Designing a minibinder for bacterial ThiS

The target is ThiS, a small bacterial sulfur carrier protein involved in thiamine biosynthesis.

Target sequence: MQVYINGETKIFPEDVLNLYQLLQLLELEPEQAGIAVALDRRVIHRQLWPTTEVFSGCQVEIVRAVQGG

The starting design is a helical minibinder of 81 residues: PSKKEKLTAEIEKIIDDYIAGRKAGLIDEKKAKKFAADMVDVIAQFPITLPEARKMHKLAKKIEKGDSKKRDELLNLLRAQ

Folding the sequences together gives this model.
């Protein structure tokens, strides 16, 4: 599937993902403090990440309290 | 109190503890990073849009850097949710 992450296109071989799995594939720790995720411009609370599906063409924004370039 | 009121009170305490610690000269880099992470986590619990969250994060960053005058502006935005 093709997903837009922080304005960049990412292609994943998986056909089905949730936000929790997506974060893991991006080498983030979903259990770590200071991560916020928006799906299609709506902030999704971390308790909902394992049950929030990601589809091809979705826009995902990931905000980290300590973010490098 | 409602969930919104509890969340707002939690954020107010986090901010006020940080401001007090900064005035007392007790804030190091680790405490500033913890404040930033805590603010990201608690703001994300509100039913907000990305633009609203970005505005709140900008205000929280200014407070982190010592602009305590942004406290009331941030809390007012949260209370309006």
């Amino acid at each position: 599937m093709q997903v837009y992450i922080n304005g960049e296109t990412k292609i994943f071989p998986e056909d089905v993902l949730n936000l929790y799995q997506l974060l893991q594939l991006l080498e983030l720790e979903p259990e770590q403090a200071g991560i916020a995720v928006a799906l299609d411009r709506r902030v999704i609370h971390r308790q909902l990440w394992p049950t929030t599906e990601v589809f091809s063409g979705c826009q995902v924004e990931i905000v980290r309290a300590v973010q490098g370039g | 109190p409602s969930k919104k009121e509890k969340l707002t009170a939690e954020i107010e305490k986090i901010i006020d503890d940080y401001i007090a610690g900064r005035k007392a000269g007790l804030i190091d880099e680790k405490k500033a990073k913890k404040f930033a992470a805590d603010m990201v986590d608690v703001i994300a619990q509100f039913p907000i849009t990305l633009p609203e969250a970005r505005k709140m994060h900008k205000l929280a960053k200014k407070i982190e850097k010592g602009d305590s005058k942004k406290r009331d502006e941030l809390l007012n935005l949260l209370r309006a949710q």

The site on ThiS includes the strand residues Ile35, Ala36, Ala38, Glu61 and Val63, loop residues such as Ala33, Gly34, Arg41, Arg42, Val43, His45 and Ala65, and Arg46 in a helix. Every structure and binding effect described here is predicted by computation, not measured. Each mutant is made from and compared with the baseline, the best design up to that point.

Q: Binder Val40, in helix 2, rests against target Gly34, Ile35, Ala36 and Ala65. What does Val40→Asp do?

A: Predicted binding is far weaker, so valine stays. The mutant cannot be placed reliably on ThiS, probably because burying a carboxylate in this nonpolar patch strips away its water without supplying a charged partner.

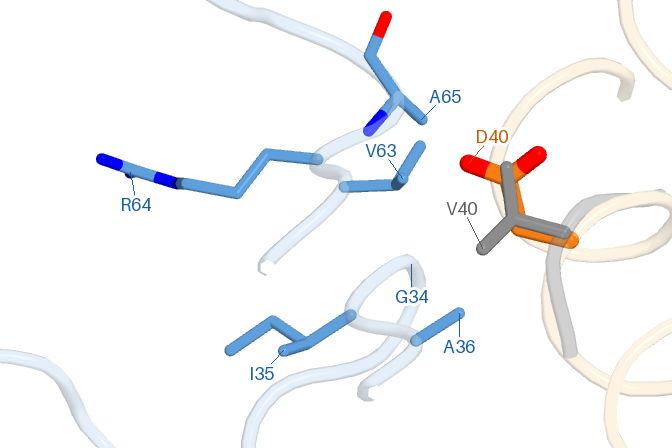
Val40→Asp laid onto the baseline pose, with the old side chain gray, the new one orange, and target residues including Gly34, Ile35, Ala36 and Ala65 blue. Each close-up shows one of several predicted models, with close polar atoms joined by dashes; the text counts only contacts that most of the models share.

Q: Binder Thr49, in the loop between helices 2 and 3, touches target Arg42. How does Thr49→Leu fare?

A: It is predicted to bind much worse and is dropped. No trustworthy complex emerges to explain why. Threonine just before a helix often caps it with its hydroxyl, a role leucine could not fill.

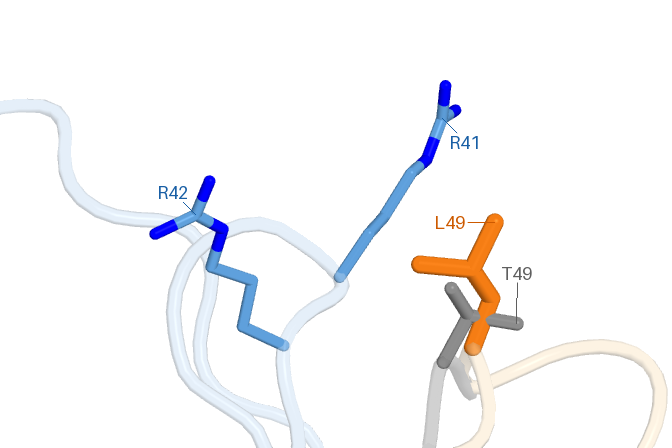
Thr49→Leu beside target Arg41 and Arg42.

Q: Binder Pro51, early in helix 3, lies against target Arg41. What follows from Pro51→Asp?

A: Predicted binding is far stronger, and this mutant becomes the baseline. Asp51 forms a salt bridge with target Arg41, so the gain likely comes from turning a simple contact into a pairing of opposite charges.

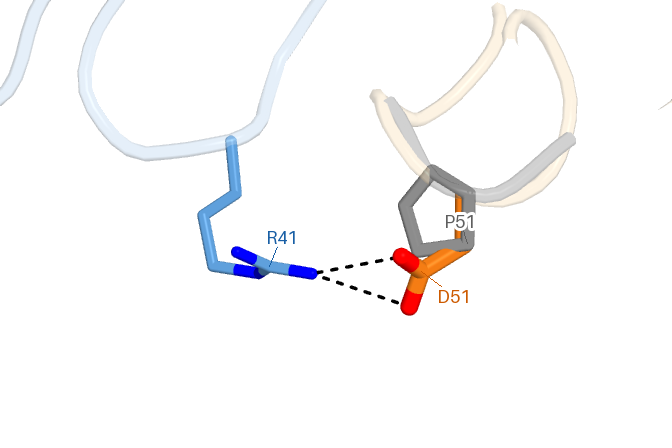
Pro51→Asp beside target Arg41.

Q: Binder Gln45, in helix 2, leans on target His45. What is the effect of Gln45→Met?

A: Predicted binding is essentially unchanged, and glutamine stays. Methionine meets the same histidine, suggesting that a side chain of similar reach can stand in without the amide.

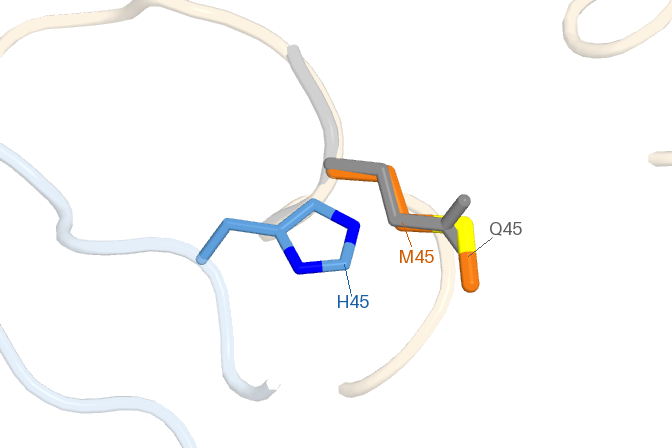
Gln45→Met beside target His45.

Q: Binder Asp41, in helix 2, touches target Ala33, hydrogen bonds to the backbone of target Gly34 and forms a salt bridge with target Arg46. What happens with Asp41→Phe?

A: The mutant is predicted to bind far worse and is set aside. Its placement is uncertain, but a bulky nonpolar ring can make neither polar interaction, which probably accounts for the loss.

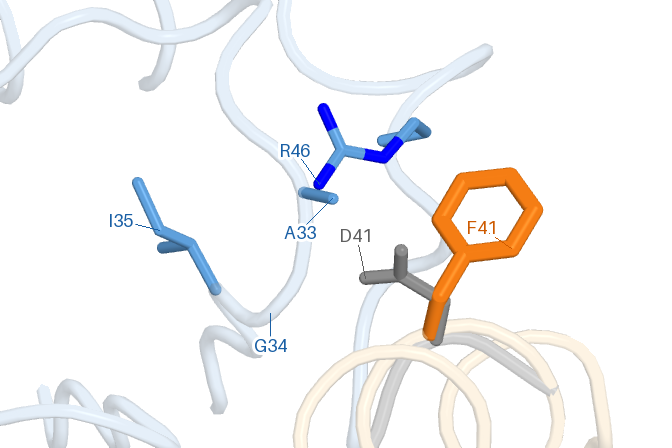
Asp41→Phe laid onto the baseline pose, with target Ala33, Gly34, Ile35 and Arg46.

Q: Binder Gln45 still lies against target His45. How does Gln45→Asp compare?

A: Predicted binding is much weaker, and the baseline stands. A hydrogen bond involving backbone replaces the packing with the histidine. Aspartate may be too short to pack there, and its charge may be costly to shield from water.

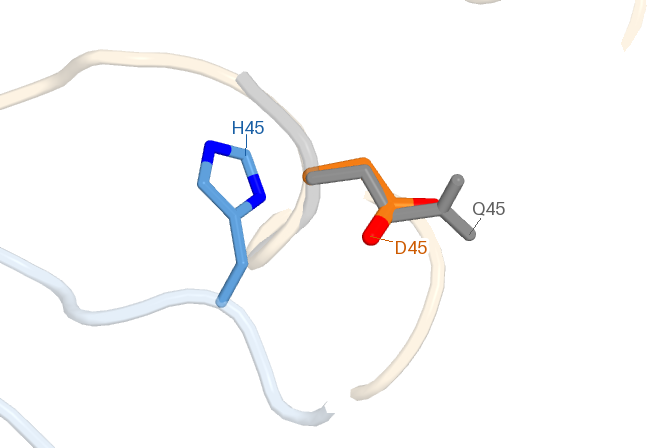
Gln45→Asp beside target His45.

Q: At the same binder position against target His45, what does Gln45→Asn do?

A: It is predicted to bind worse, so glutamine remains. Asparagine only grazes the histidine. Together the substitutions suggest that reach matters: long methionine holds level, short asparagine loses ground, and short, charged aspartate loses more.

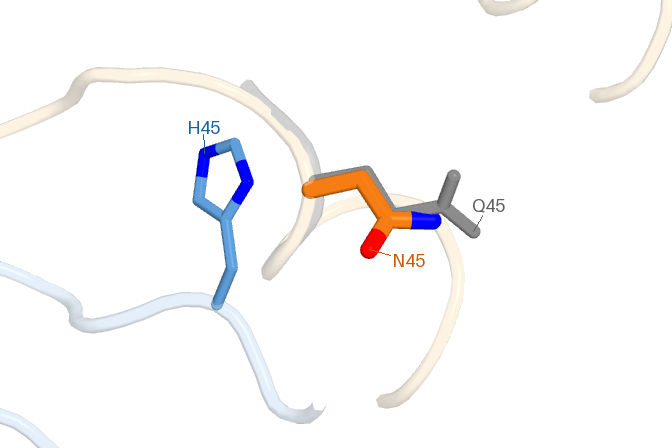
Gln45→Asn beside target His45.

Q: Binder Ile48, in the loop, nestles against target Val43, and their backbones share a hydrogen bond. What comes of Ile48→Asp?

A: Far weaker predicted binding rules out the edit. No dependable bound arrangement is found. Aspartate has the same backbone groups, so the likelier cause is loss of the hydrophobic contact that supports the pairing.

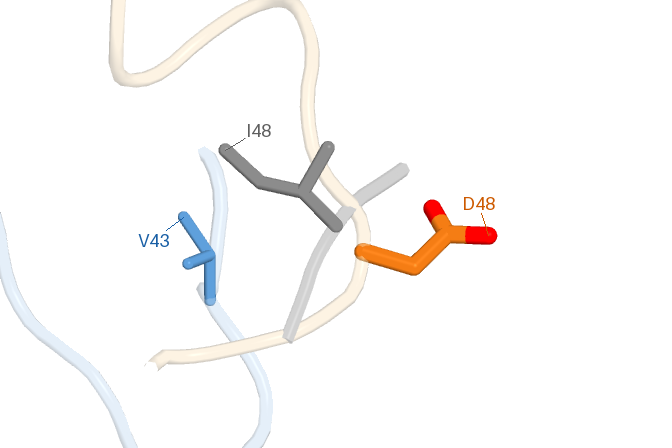
Ile48→Asp beside target Val43.

Q: Binder Ala36, in helix 2, makes only glancing contact with target Ala65. How does Ala36→Trp fare?

A: The mutant is predicted to bind worse, and alanine stays. Tryptophan makes fuller contact with target Ala65, but binder Ala37 loses its contact with target Ala33. The large ring may nudge the helix out of place.

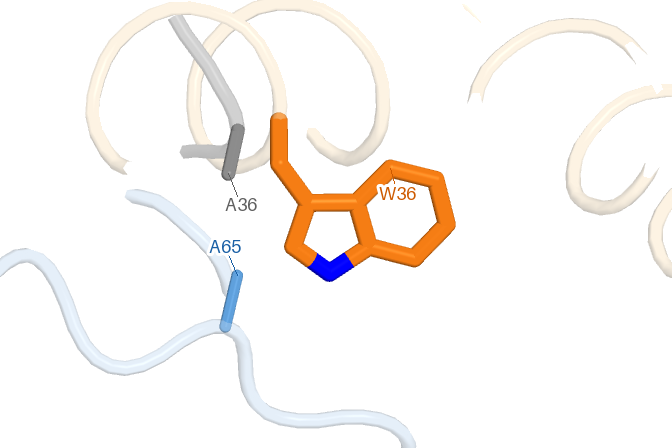
Binder Ala36→Trp beside target Ala65.

Q: Binder Asp41 engages target Ala33, Gly34 and Arg46. What does Asp41→Ile bring?

A: Predicted binding is far weaker, and aspartate is retained. The complex cannot be modelled with confidence. Since isoleucine is smaller than phenylalanine, the missing polar interactions seem a better explanation than ring bulk alone.

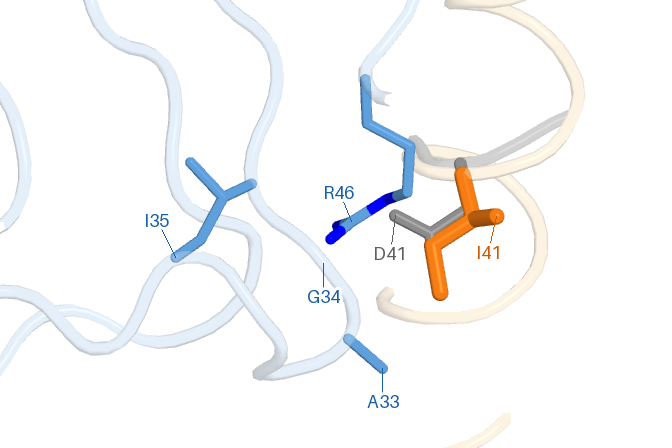
Asp41→Ile laid onto the baseline pose, with target Ala33, Gly34, Ile35 and Arg46.

Q: Binder Ile63, in helix 3, has no consistent contact with ThiS. What is the effect of Ile63→Glu?

A: This mutant is predicted to bind much worse and is discarded. Glutamate makes no lasting target contact either, so the interface does not explain the result. A charge here might disturb the binder's own hydrophobic packing.

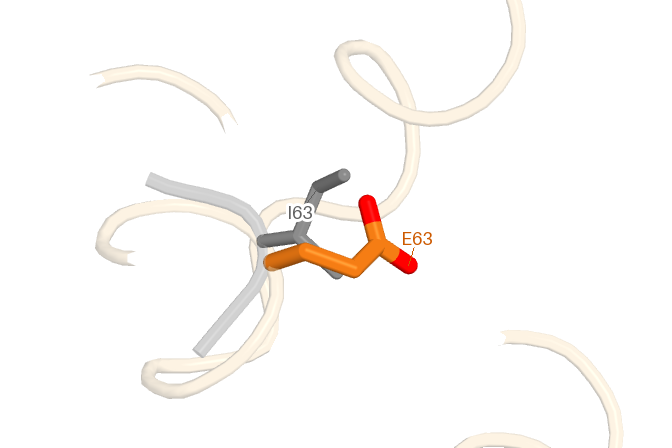
Ile63→Glu, with no target residue near enough to draw.

Q: Binder Asp41 sits against target Ala33 while bonding to target Gly34 and Arg46. What happens with Asp41→Glu?

A: Predicted binding is much weaker, leaving the baseline as it is. Glutamate keeps the hydrogen bond and the salt bridge, but both it and binder Ala37 lose their packing with target Ala33. The extra methylene probably pushes the helix away, so length appears to matter as well as charge.

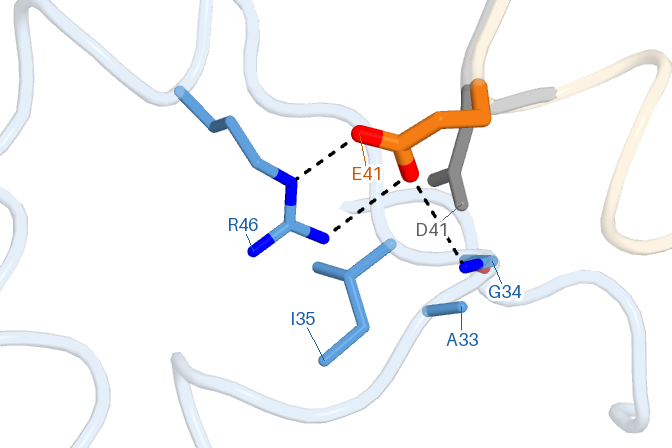
Asp41→Glu with target Ala33, Gly34, Ile35 and Arg46.

Q: Binder Ala44, in helix 2, lightly brushes target Ala36, Val43 and His45. What does Ala44→Arg do?

A: It is predicted to bind far worse and is not kept. The mutant has no convincing position on ThiS. Alanine's light contacts probably mark a confined space that cannot take a long, charged side chain.

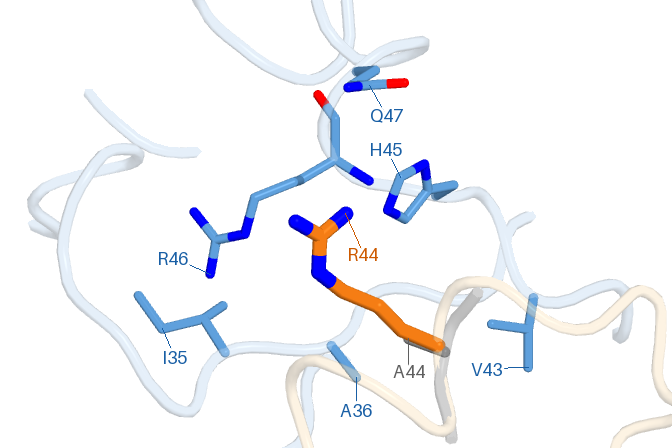
Ala44→Arg laid onto the baseline pose, with target residues including Ala36, Val43, His45 and Arg46.

Q: Binder Leu50, in helix 3, contacts target Ala38, Arg41 and Glu61, and its backbone hydrogen bonds to that arginine's backbone. How does Leu50→Tyr compare?

A: Predicted binding is far weaker, so leucine stays. Tyrosine preserves those contacts, but the salt bridge between binder Arg54 and target Glu61 disappears. The larger side chain plausibly crowds this neighbouring pair.

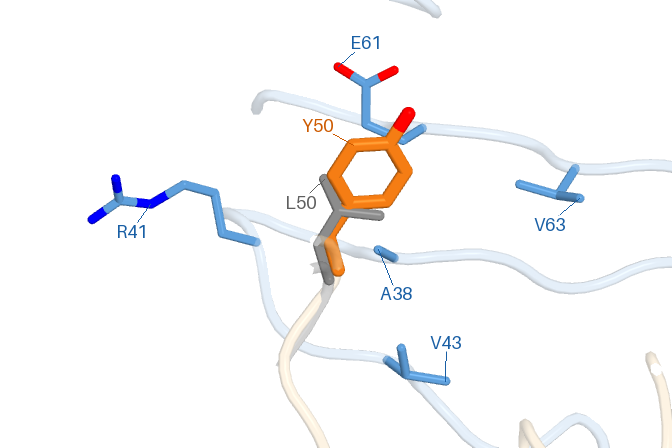
Leu50→Tyr with target Ala38, Arg41, Val43, Glu61 and Val63.

Q: Binder Ala53, in helix 3, only just reaches target Val43. What follows from Ala53→Phe?

A: The mutant is predicted to bind far better and becomes the baseline, with Asp51 carried along. The ring settles against target Ala36, Val43 and Val63, likely burying nonpolar surface that alanine leaves uncovered.

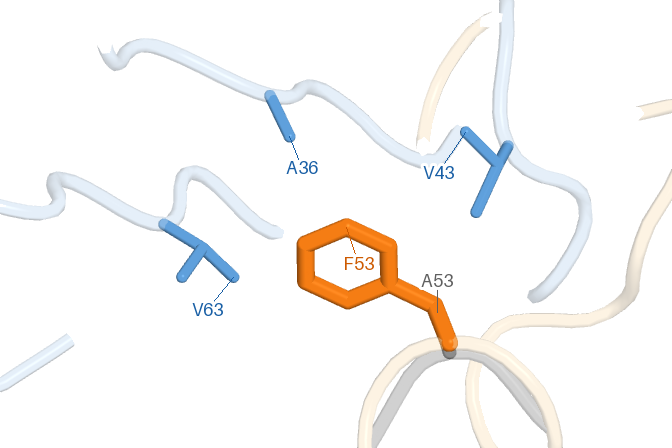
Ala53→Phe with target Ala36, Val43 and Val63.

Q: Binder His57, in helix 3, skims target Val63 and Gly68. What is the effect of His57→Asn?

A: Predicted binding is about the same, and histidine stays. Asparagine keeps only a faint contact with target Val63, suggesting that neither residue contributes much here.

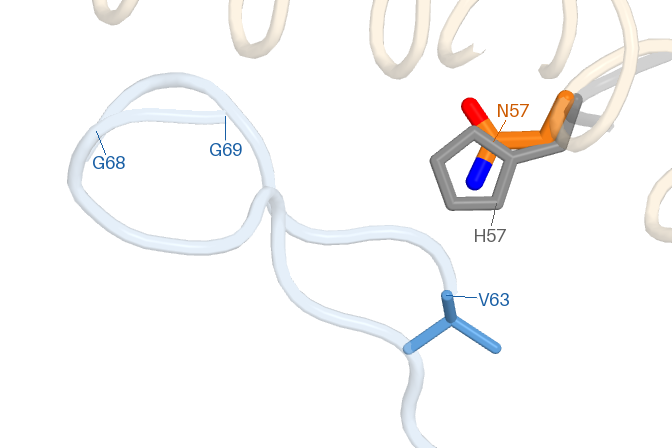
His57→Asn with target Val63, Gly68 and Gly69.

The best design overall carries Pro51→Asp and Ala53→Phe. It is predicted to bind far better than the start, and its interface is modelled with confidence.

Final sequence: PSKKEKLTAEIEKIIDDYIAGRKAGLIDEKKAKKFAADMVDVIAQFPITLDEFRKMHKLAKKIEKGDSKKRDELLNLLRAQ

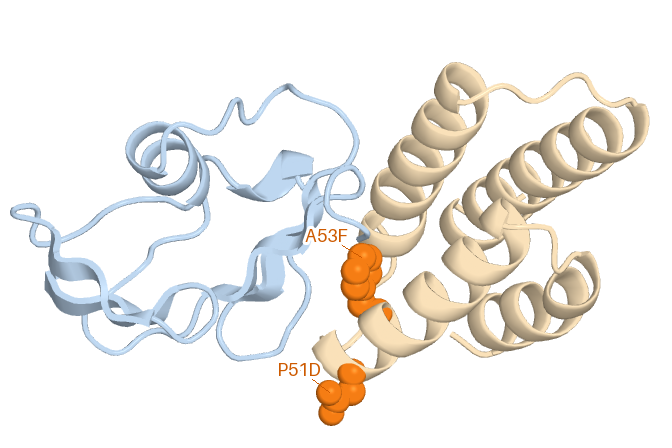
The whole final complex, with ThiS pale blue, the binder pale orange, and the side chains from Pro51→Asp and Ala53→Phe as orange spheres.

For the nonpolar surface of ThiS, the predictions favor hydrophobic side chains of fitting size: binder Val40 against target Gly34, Ile35, Ala36 and Ala65, and binder Phe53 over target Ala36, Val43 and Val63. Binder Ile48 and Leu50 add packing while pairing backbones with target Val43 and Arg41. They also favor complementary charges, with binder Asp41 facing target Arg46, binder Asp51 facing target Arg41, and binder Arg54 facing target Glu61. Binder position 45 appears to need the reach of glutamine or methionine to meet target His45.

On the binder, the predictions argue against aspartate at 40 or 48, short side chains at 45, and bulky replacements at 36, 44 or 50. They favor keeping Thr49 and Ile63, although neither makes a steady target contact in the final design, and keeping aspartate at 41, where even glutamate is predicted to bind much worse.